# Substitutions in a minibinder against a Knr4/Smi1-like protein

Target, a Knr4/Smi1-like domain-containing protein from Mollisiaceae: MAESSTSIPPTGPLSRDEIVAIVTNFYTFLTTYPFLLPEHIKTPPASGWPSSTVDIWRKMGKSEAVLDLLAHLPYIDASYWDWFSDTKPINYIGRLPLRRLNEFRWEDKRSHFEPFSMKLSKDVFSLTEGYNYGKWLLVDLKAGTITDYSMLGGPSPDGEEEAGDEGWRLYPTVPIKQFFDACIDKMSGASIGKNRNYVRV

Starting binder, 83 residues: VLEAFREALREAARADSPAEMAPILKPVFREHGDSPLFQRLFRELQRSNAADSPDGFNPFSGPGFSPEAALEGLEAFEARVEQ

Predicted structure:
Amino acid sequence: MAESSTSIPPTGPLSRDEIVAIVTNFYTFLTTYPFLLPEHIKTPPASGWPSSTVDIWRKMGKSEAVLDLLAHLPYIDASYWDWFSDTKPINYIGRLPLRRLNEFRWEDKRSHFEPFSMKLSKDVFSLTEGYNYGKWLLVDLKAGTITDYSMLGGPSPDGEEEAGDEGWRLYPTVPIKQFFDACIDKMSGASIGKNRNYVRV
Amino acid sequence: VLEAFREALREAARADSPAEMAPILKPVFREHGDSPLFQRLFRELQRSNAADSPDGFNPFSGPGFSPEAALEGLEAFEARVEQ
């Protein structure tokens, strides 16, 4: 029996449950490698994470569709682990104590959730924090896409500045499912490059 | 912490696949993964190997992982920590 929502318009081509399934499948795949444990994948109950865990993002201006997704996503809780170089998965239910929330300076803390001083629109959020030259994987719920926003991979700075707050859209962008399928294929490509080891010397 | 990781890496170097390495290495992360020293070490290993990874993936998440290279990085890290 489908649980229909009558108060939240469809945001894009993928439903919340489809996105959750795609992300969950990928994080589970990651735990087949040595350095990420199954217990590092924090999975919500069927009803989702408690609404109190995502209310701060409503204050940050995210849409109810984004909040609903963030409340149902699994999260990686392994602070030592990077997905790509200098690219840490964001844990949106990772707590700030309520006392620290009152002391939270949004300009100072936003840099961990949105690229350098950017204010993403209400239907856009990042899966990752790209520190240094790492990747911000920006999810656009309306478009159903992920954009690979990294300082080294984008258009010229002049073109990006002319586009303003939407300059990140000039960066490589693919459908959400295609992005994760490609990640799995590339990581599984060891079966094609079997016995090839790239060792740093 | 570092000795446990070293011993696990030596054993993992005899394994032929990530599936064989996983039961060897995961107990180390289960016991020591929250240690600040271990977290610093592991992040430095990841950064040191990232330039050689296809498409920028974390080398510990893909085919580029080498227990031997990690052992060398551990020794260099130990030398720096000892000053």

The site is mostly loops. Binder helices 2 and 3 meet target P34, F35, L37 and Y80, while the following binder loop runs along target D82 to S85 and reaches M187. All structures and outcomes here are computed predictions, not laboratory measurements. Each mutant is built on the template, the best design so far, and compared with it.

## The polar rim

When R47T is introduced, the predicted complex is about as tight as before. Binder R47 in helix 3 forms a salt bridge with target D86, whereas threonine has no steady contact. The pose shifts and binder S61 gains a hydrogen bond to the target W83 backbone, which may compensate. The template stands.

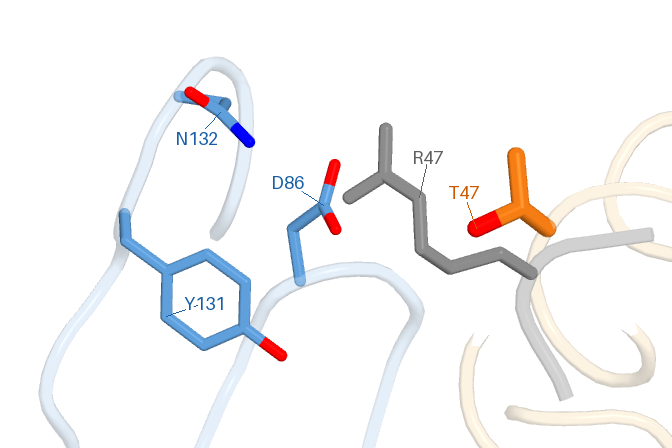
R47T near target D86, Y131 and N132, with the old side chain gray, the new one orange and target residues blue. Only one of the repeated predictions is pictured each time, with dashes for its possible hydrogen bonds; the text goes by what most predictions agree on, which may be fewer bonds.

Applied to this binder, K26R+D55H is predicted to be neutral and is not kept. In helix 2, arginine retains lysine's packing on target P34 and L37 and extends its backbone hydrogen bonding from T31 to Y33 and P34. In the loop, histidine still touches target K186 but loses aspartate's salt bridge. Gains and losses may cancel in the shifted pose.

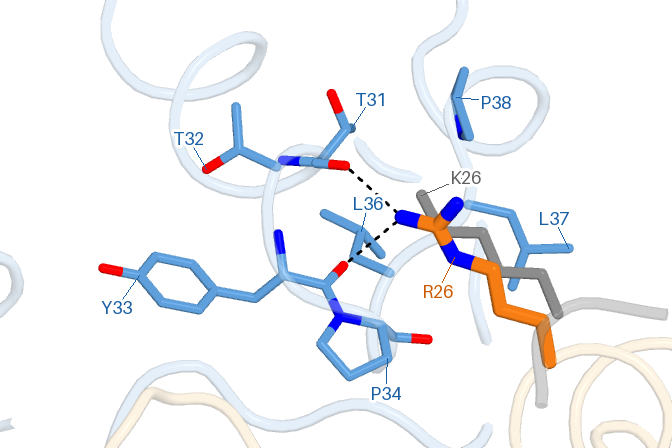
K26R beside target T31 to P34 and L36 to P38.

## Around target F35, R200 and S85

According to the structural model, F5Y+F60Y leaves binding essentially unaffected. Neither residue at position 5 in helix 1 steadily contacts the target. Loop residue F60 packs on target F35, but the more polar tyrosine only grazes it. As the pose shifts, binder F29 gains target P34 and binder F42 loses F35. The template is unchanged.

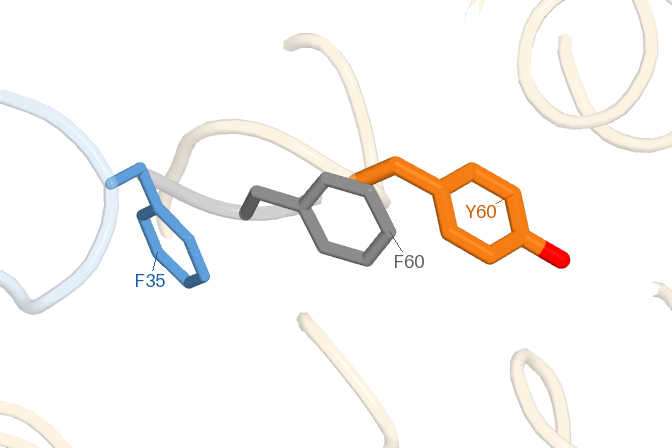
F60Y beside target F35.

With S48M, the modelled complex is about equally tight, so serine stays. This helix 3 serine rests against target R200, a contact methionine does not maintain. Binder G56 and S61 gain hydrogen bonds, while some packing is lost elsewhere.

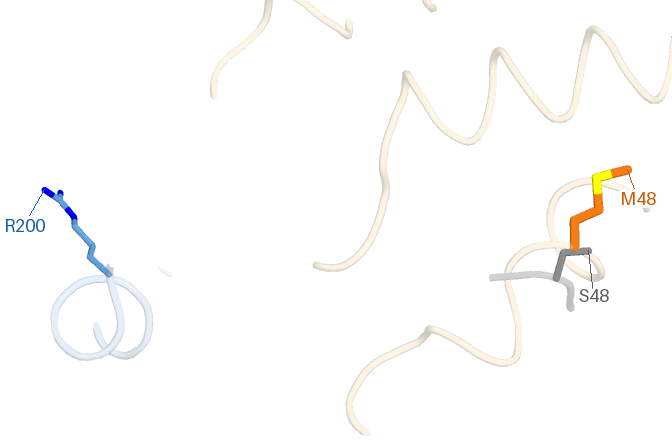
S48M near target R200.

S48V is likewise predicted to be neutral and is set aside. Valine also gives up target R200, and binder Q39 again stops packing on target Y80. Both replacements suggest that the R200 contact contributes little.

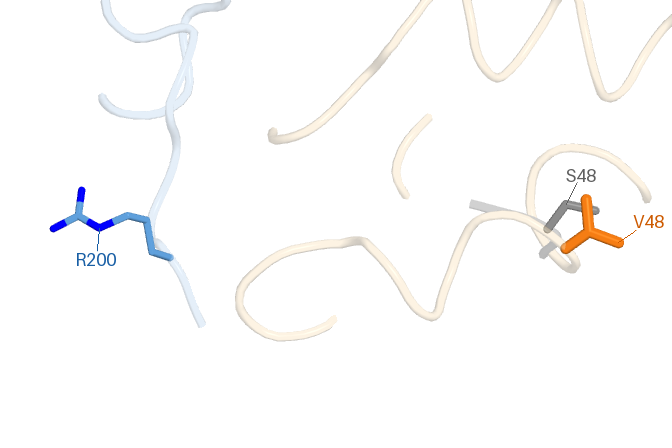
S48V near target R200.

In the model, G56E leaves binding about the same and is not adopted. The loop glycine forms a backbone hydrogen bond with target S85, whereas glutamate merely brushes F84 and S85. The pose shifts, and new bonds from binder P54 and D55 to target K135 may offset the loss.

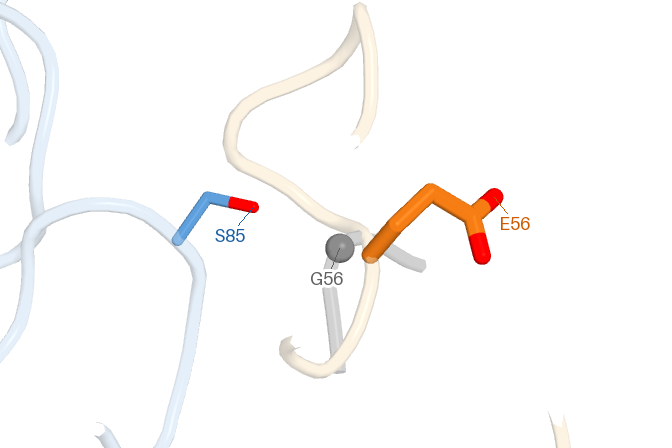
G56E beside target S85.

## Helix 2 and the loop around position 65

When F29K is introduced, the predicted complex is tighter, and this mutant becomes the template. Binder F29 in helix 2 packs on target F35 and Y80, while lysine lies against L37 and H40. Binder F5 now reaches F35, and binder R43 packs on Y80. Removing the bulky ring may let these neighbours settle onto the target's aromatic residues.

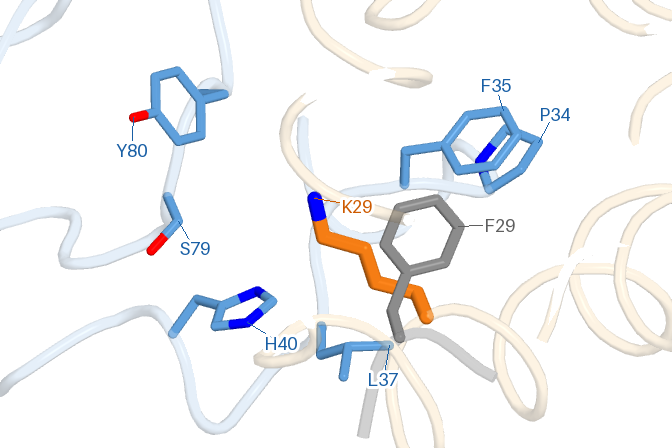
F29K among target P34, F35, L37, H40, S79 and Y80.

Applied to the new template, F65Y+E68Q is predicted to be strongly detrimental and is dropped. Loop residue F65 packs on target F35, while E68 in helix 4 has no steady contact. The mutant cannot be placed reliably on the target. A hydroxyl may be unwelcome in the aromatic cluster, but the two substitutions are not separated.

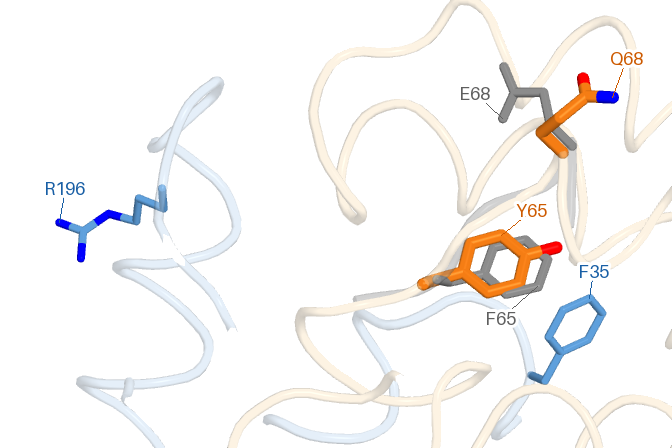
F65Y+E68Q, with target F35 and R196.

## Helix 3 and the flanking contacts

According to the model, R47M has little effect on binding, and arginine stays. In this template binder R47 already lacks a steady target contact, and methionine adds none. Together with R47T, this suggests the original salt bridge is dispensable.

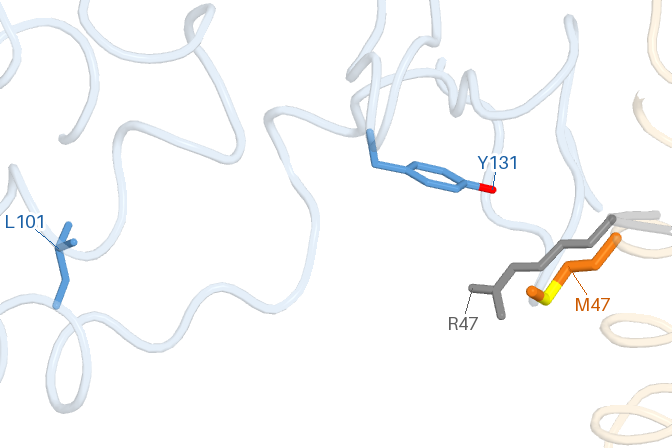
R47M near target L101 and Y131.

With K26P+F57V, the predicted complex is far weaker, and no dependable pose emerges. Binder K26 bonds to the target T31 backbone and packs on P34 and L37, while loop residue F57 covers target F84, C183, K186 and M187. Proline cannot donate that hydrogen bond and may distort helix 2, and valine has less reach than phenylalanine. Either could contribute, and neither is kept.

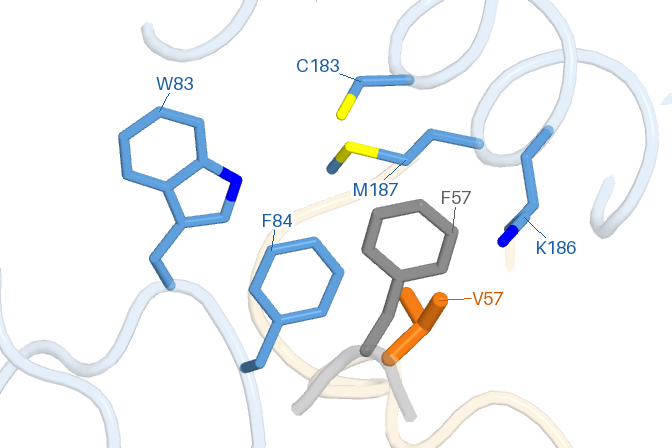
F57V beside target W83, F84, C183, K186 and M187.

A50Y+F60Q is predicted to be severely detrimental, leaving the binding position uncertain. In the template, the backbone of A50 in helix 3 bonds to target S85, and binder F60 packs on target F35. Tyrosine may crowd the first contact, or polar glutamine may weaken the second. The template stands.

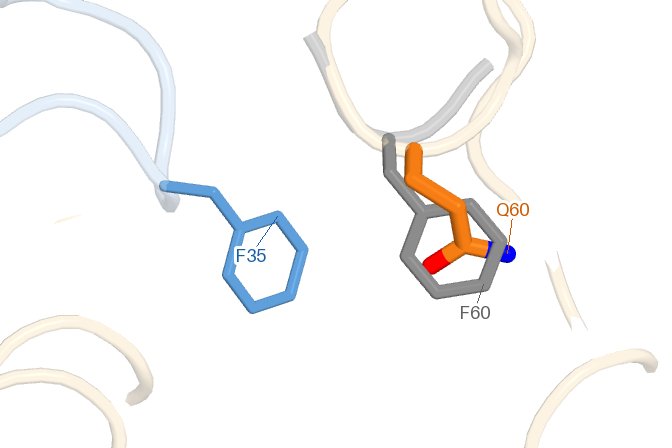
F60Q beside target F35.

The model has G62F decreasing binding sharply, with no well-defined complex, so glycine stays. This loop residue lies just within reach of target Y33 and M187. A large ring may not fit there, or the loop may need backbone angles that glycine adopts most easily.

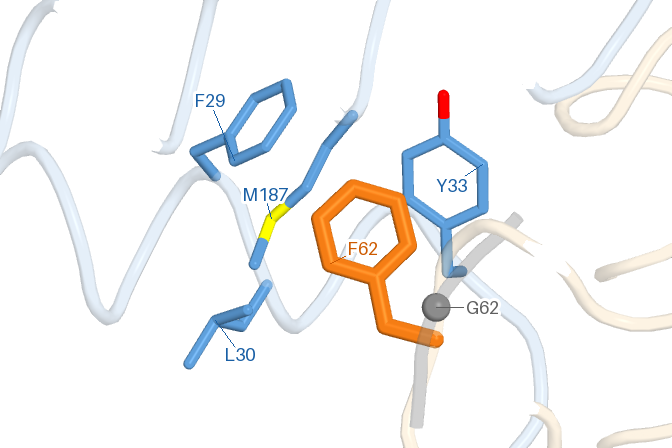
G62F near target F29, L30, Y33 and M187.

When A12D+K26S is introduced, the predicted complex is much weaker and its arrangement unresolved. Binder A12 has no steady target contact, though aspartate could destabilize helix 1. Serine is probably too short to reproduce lysine's contacts with target T31, P34 and L37. Tolerance of arginine fits a need for length at position 26, although no mutant changes it alone. The pair is discarded.

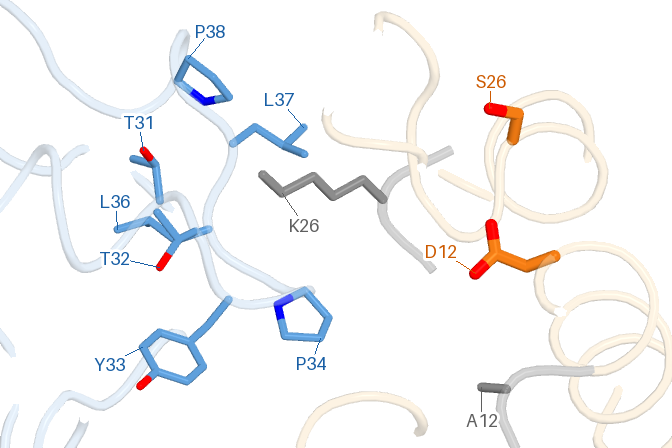
K26S+A12D laid onto the template's pose, with target T31 to P34 and L36 to P38.

## Facing target L37 and W81 to S85

Applied to this binder, K29V+S61A is predicted to be beneficial and becomes the template. Valine keeps target L37 and exchanges lysine's H40 contact for F35. Loop residue S61 touches target W81 and hydrogen-bonds to it and to the D82 backbone, whereas alanine packs on W81 and W83. The pose shifts, and binder N58 gains a hydrogen bond to the D82 backbone. Compact nonpolar side chains plausibly suit both greasy surfaces, but their separate contributions are unknown.

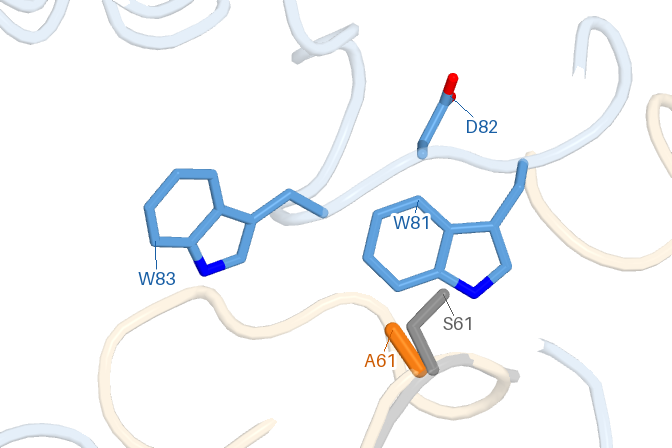
S61A beside target W81, D82 and W83.

According to the structural model, F57K increases binding, and it is carried forward. Phenylalanine packs on target F84, C183 and M187, while lysine gives up that packing and bonds to target S85 through its own backbone. Binder N58 also loses its packing on target D82 and its backbone bond to W83. These contacts do not readily explain the gain. The ring is evidently dispensable here, which casts more suspicion on proline in K26P+F57V, though the templates differ.

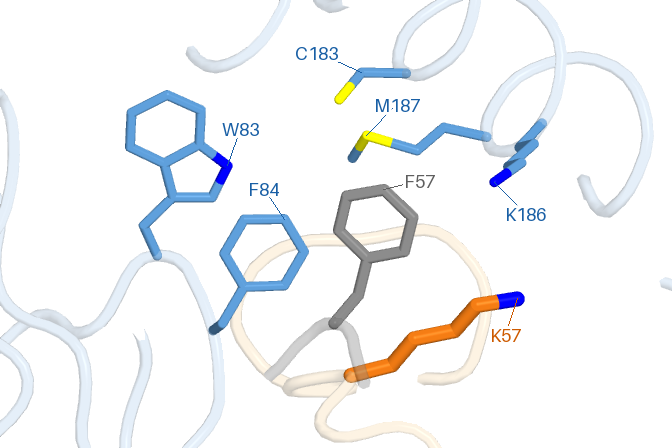
F57K near target W83, F84, C183, K186 and M187.

With A51P, the predicted complex is about as tight, and alanine stays. Neither residue at this helix 3 position contacts the target steadily, and proline appears to be tolerated.

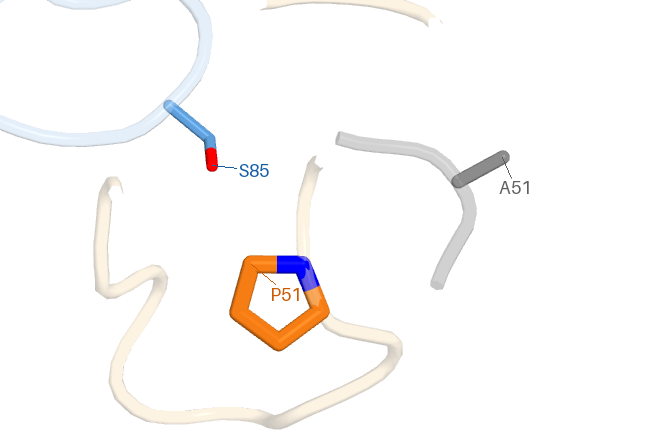
A51P near target S85, with the old binder laid onto the new pose.

## The resulting interface

The best design carries F29V+S61A+F57K relative to the start. It is predicted to bind far better, with a confidently modelled interface.

Its sequence: VLEAFREALREAARADSPAEMAPILKPVVREHGDSPLFQRLFRELQRSNAADSPDGKNPFAGPGFSPEAALEGLEAFEARVEQ

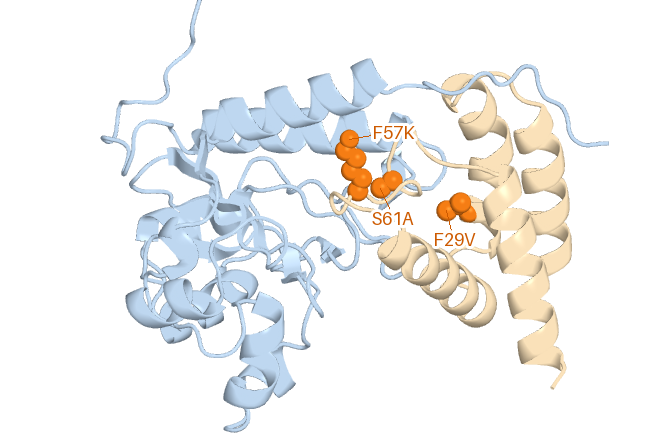
The final complex, with the target pale blue, the binder pale orange and side chains that differ from the start as orange spheres.

The predictions favor a nonpolar cluster around target F35, supplied by binder F5, L25, V29, F42, F60 and F65. Position 29 does better with lysine than phenylalanine, and better again with valine when paired with A61, which rests on target W81 and W83. A long lysine or arginine at 26 suits target P34, L37 and the T31 backbone, while binder R30 pairs with target E39.

Along the other flank, binder Q39, F42 and R43 pack on target Y80. Binder Q46 and N58 bond to the target backbone at D82, and G56 and K57 use their own backbones to hold S85, with lysine preferred over phenylalanine at 57. Binder P63 covers target Y33, M187, A190 and S191.

The replacements tried at binder positions 47, 48 and 51 offer no predicted gain. The clearest thing to avoid is a bulky residue at G62. Proline or serine at 26, glutamine at 60 and tyrosine at 50 or 65 also warrant caution, though each is tested only alongside another substitution.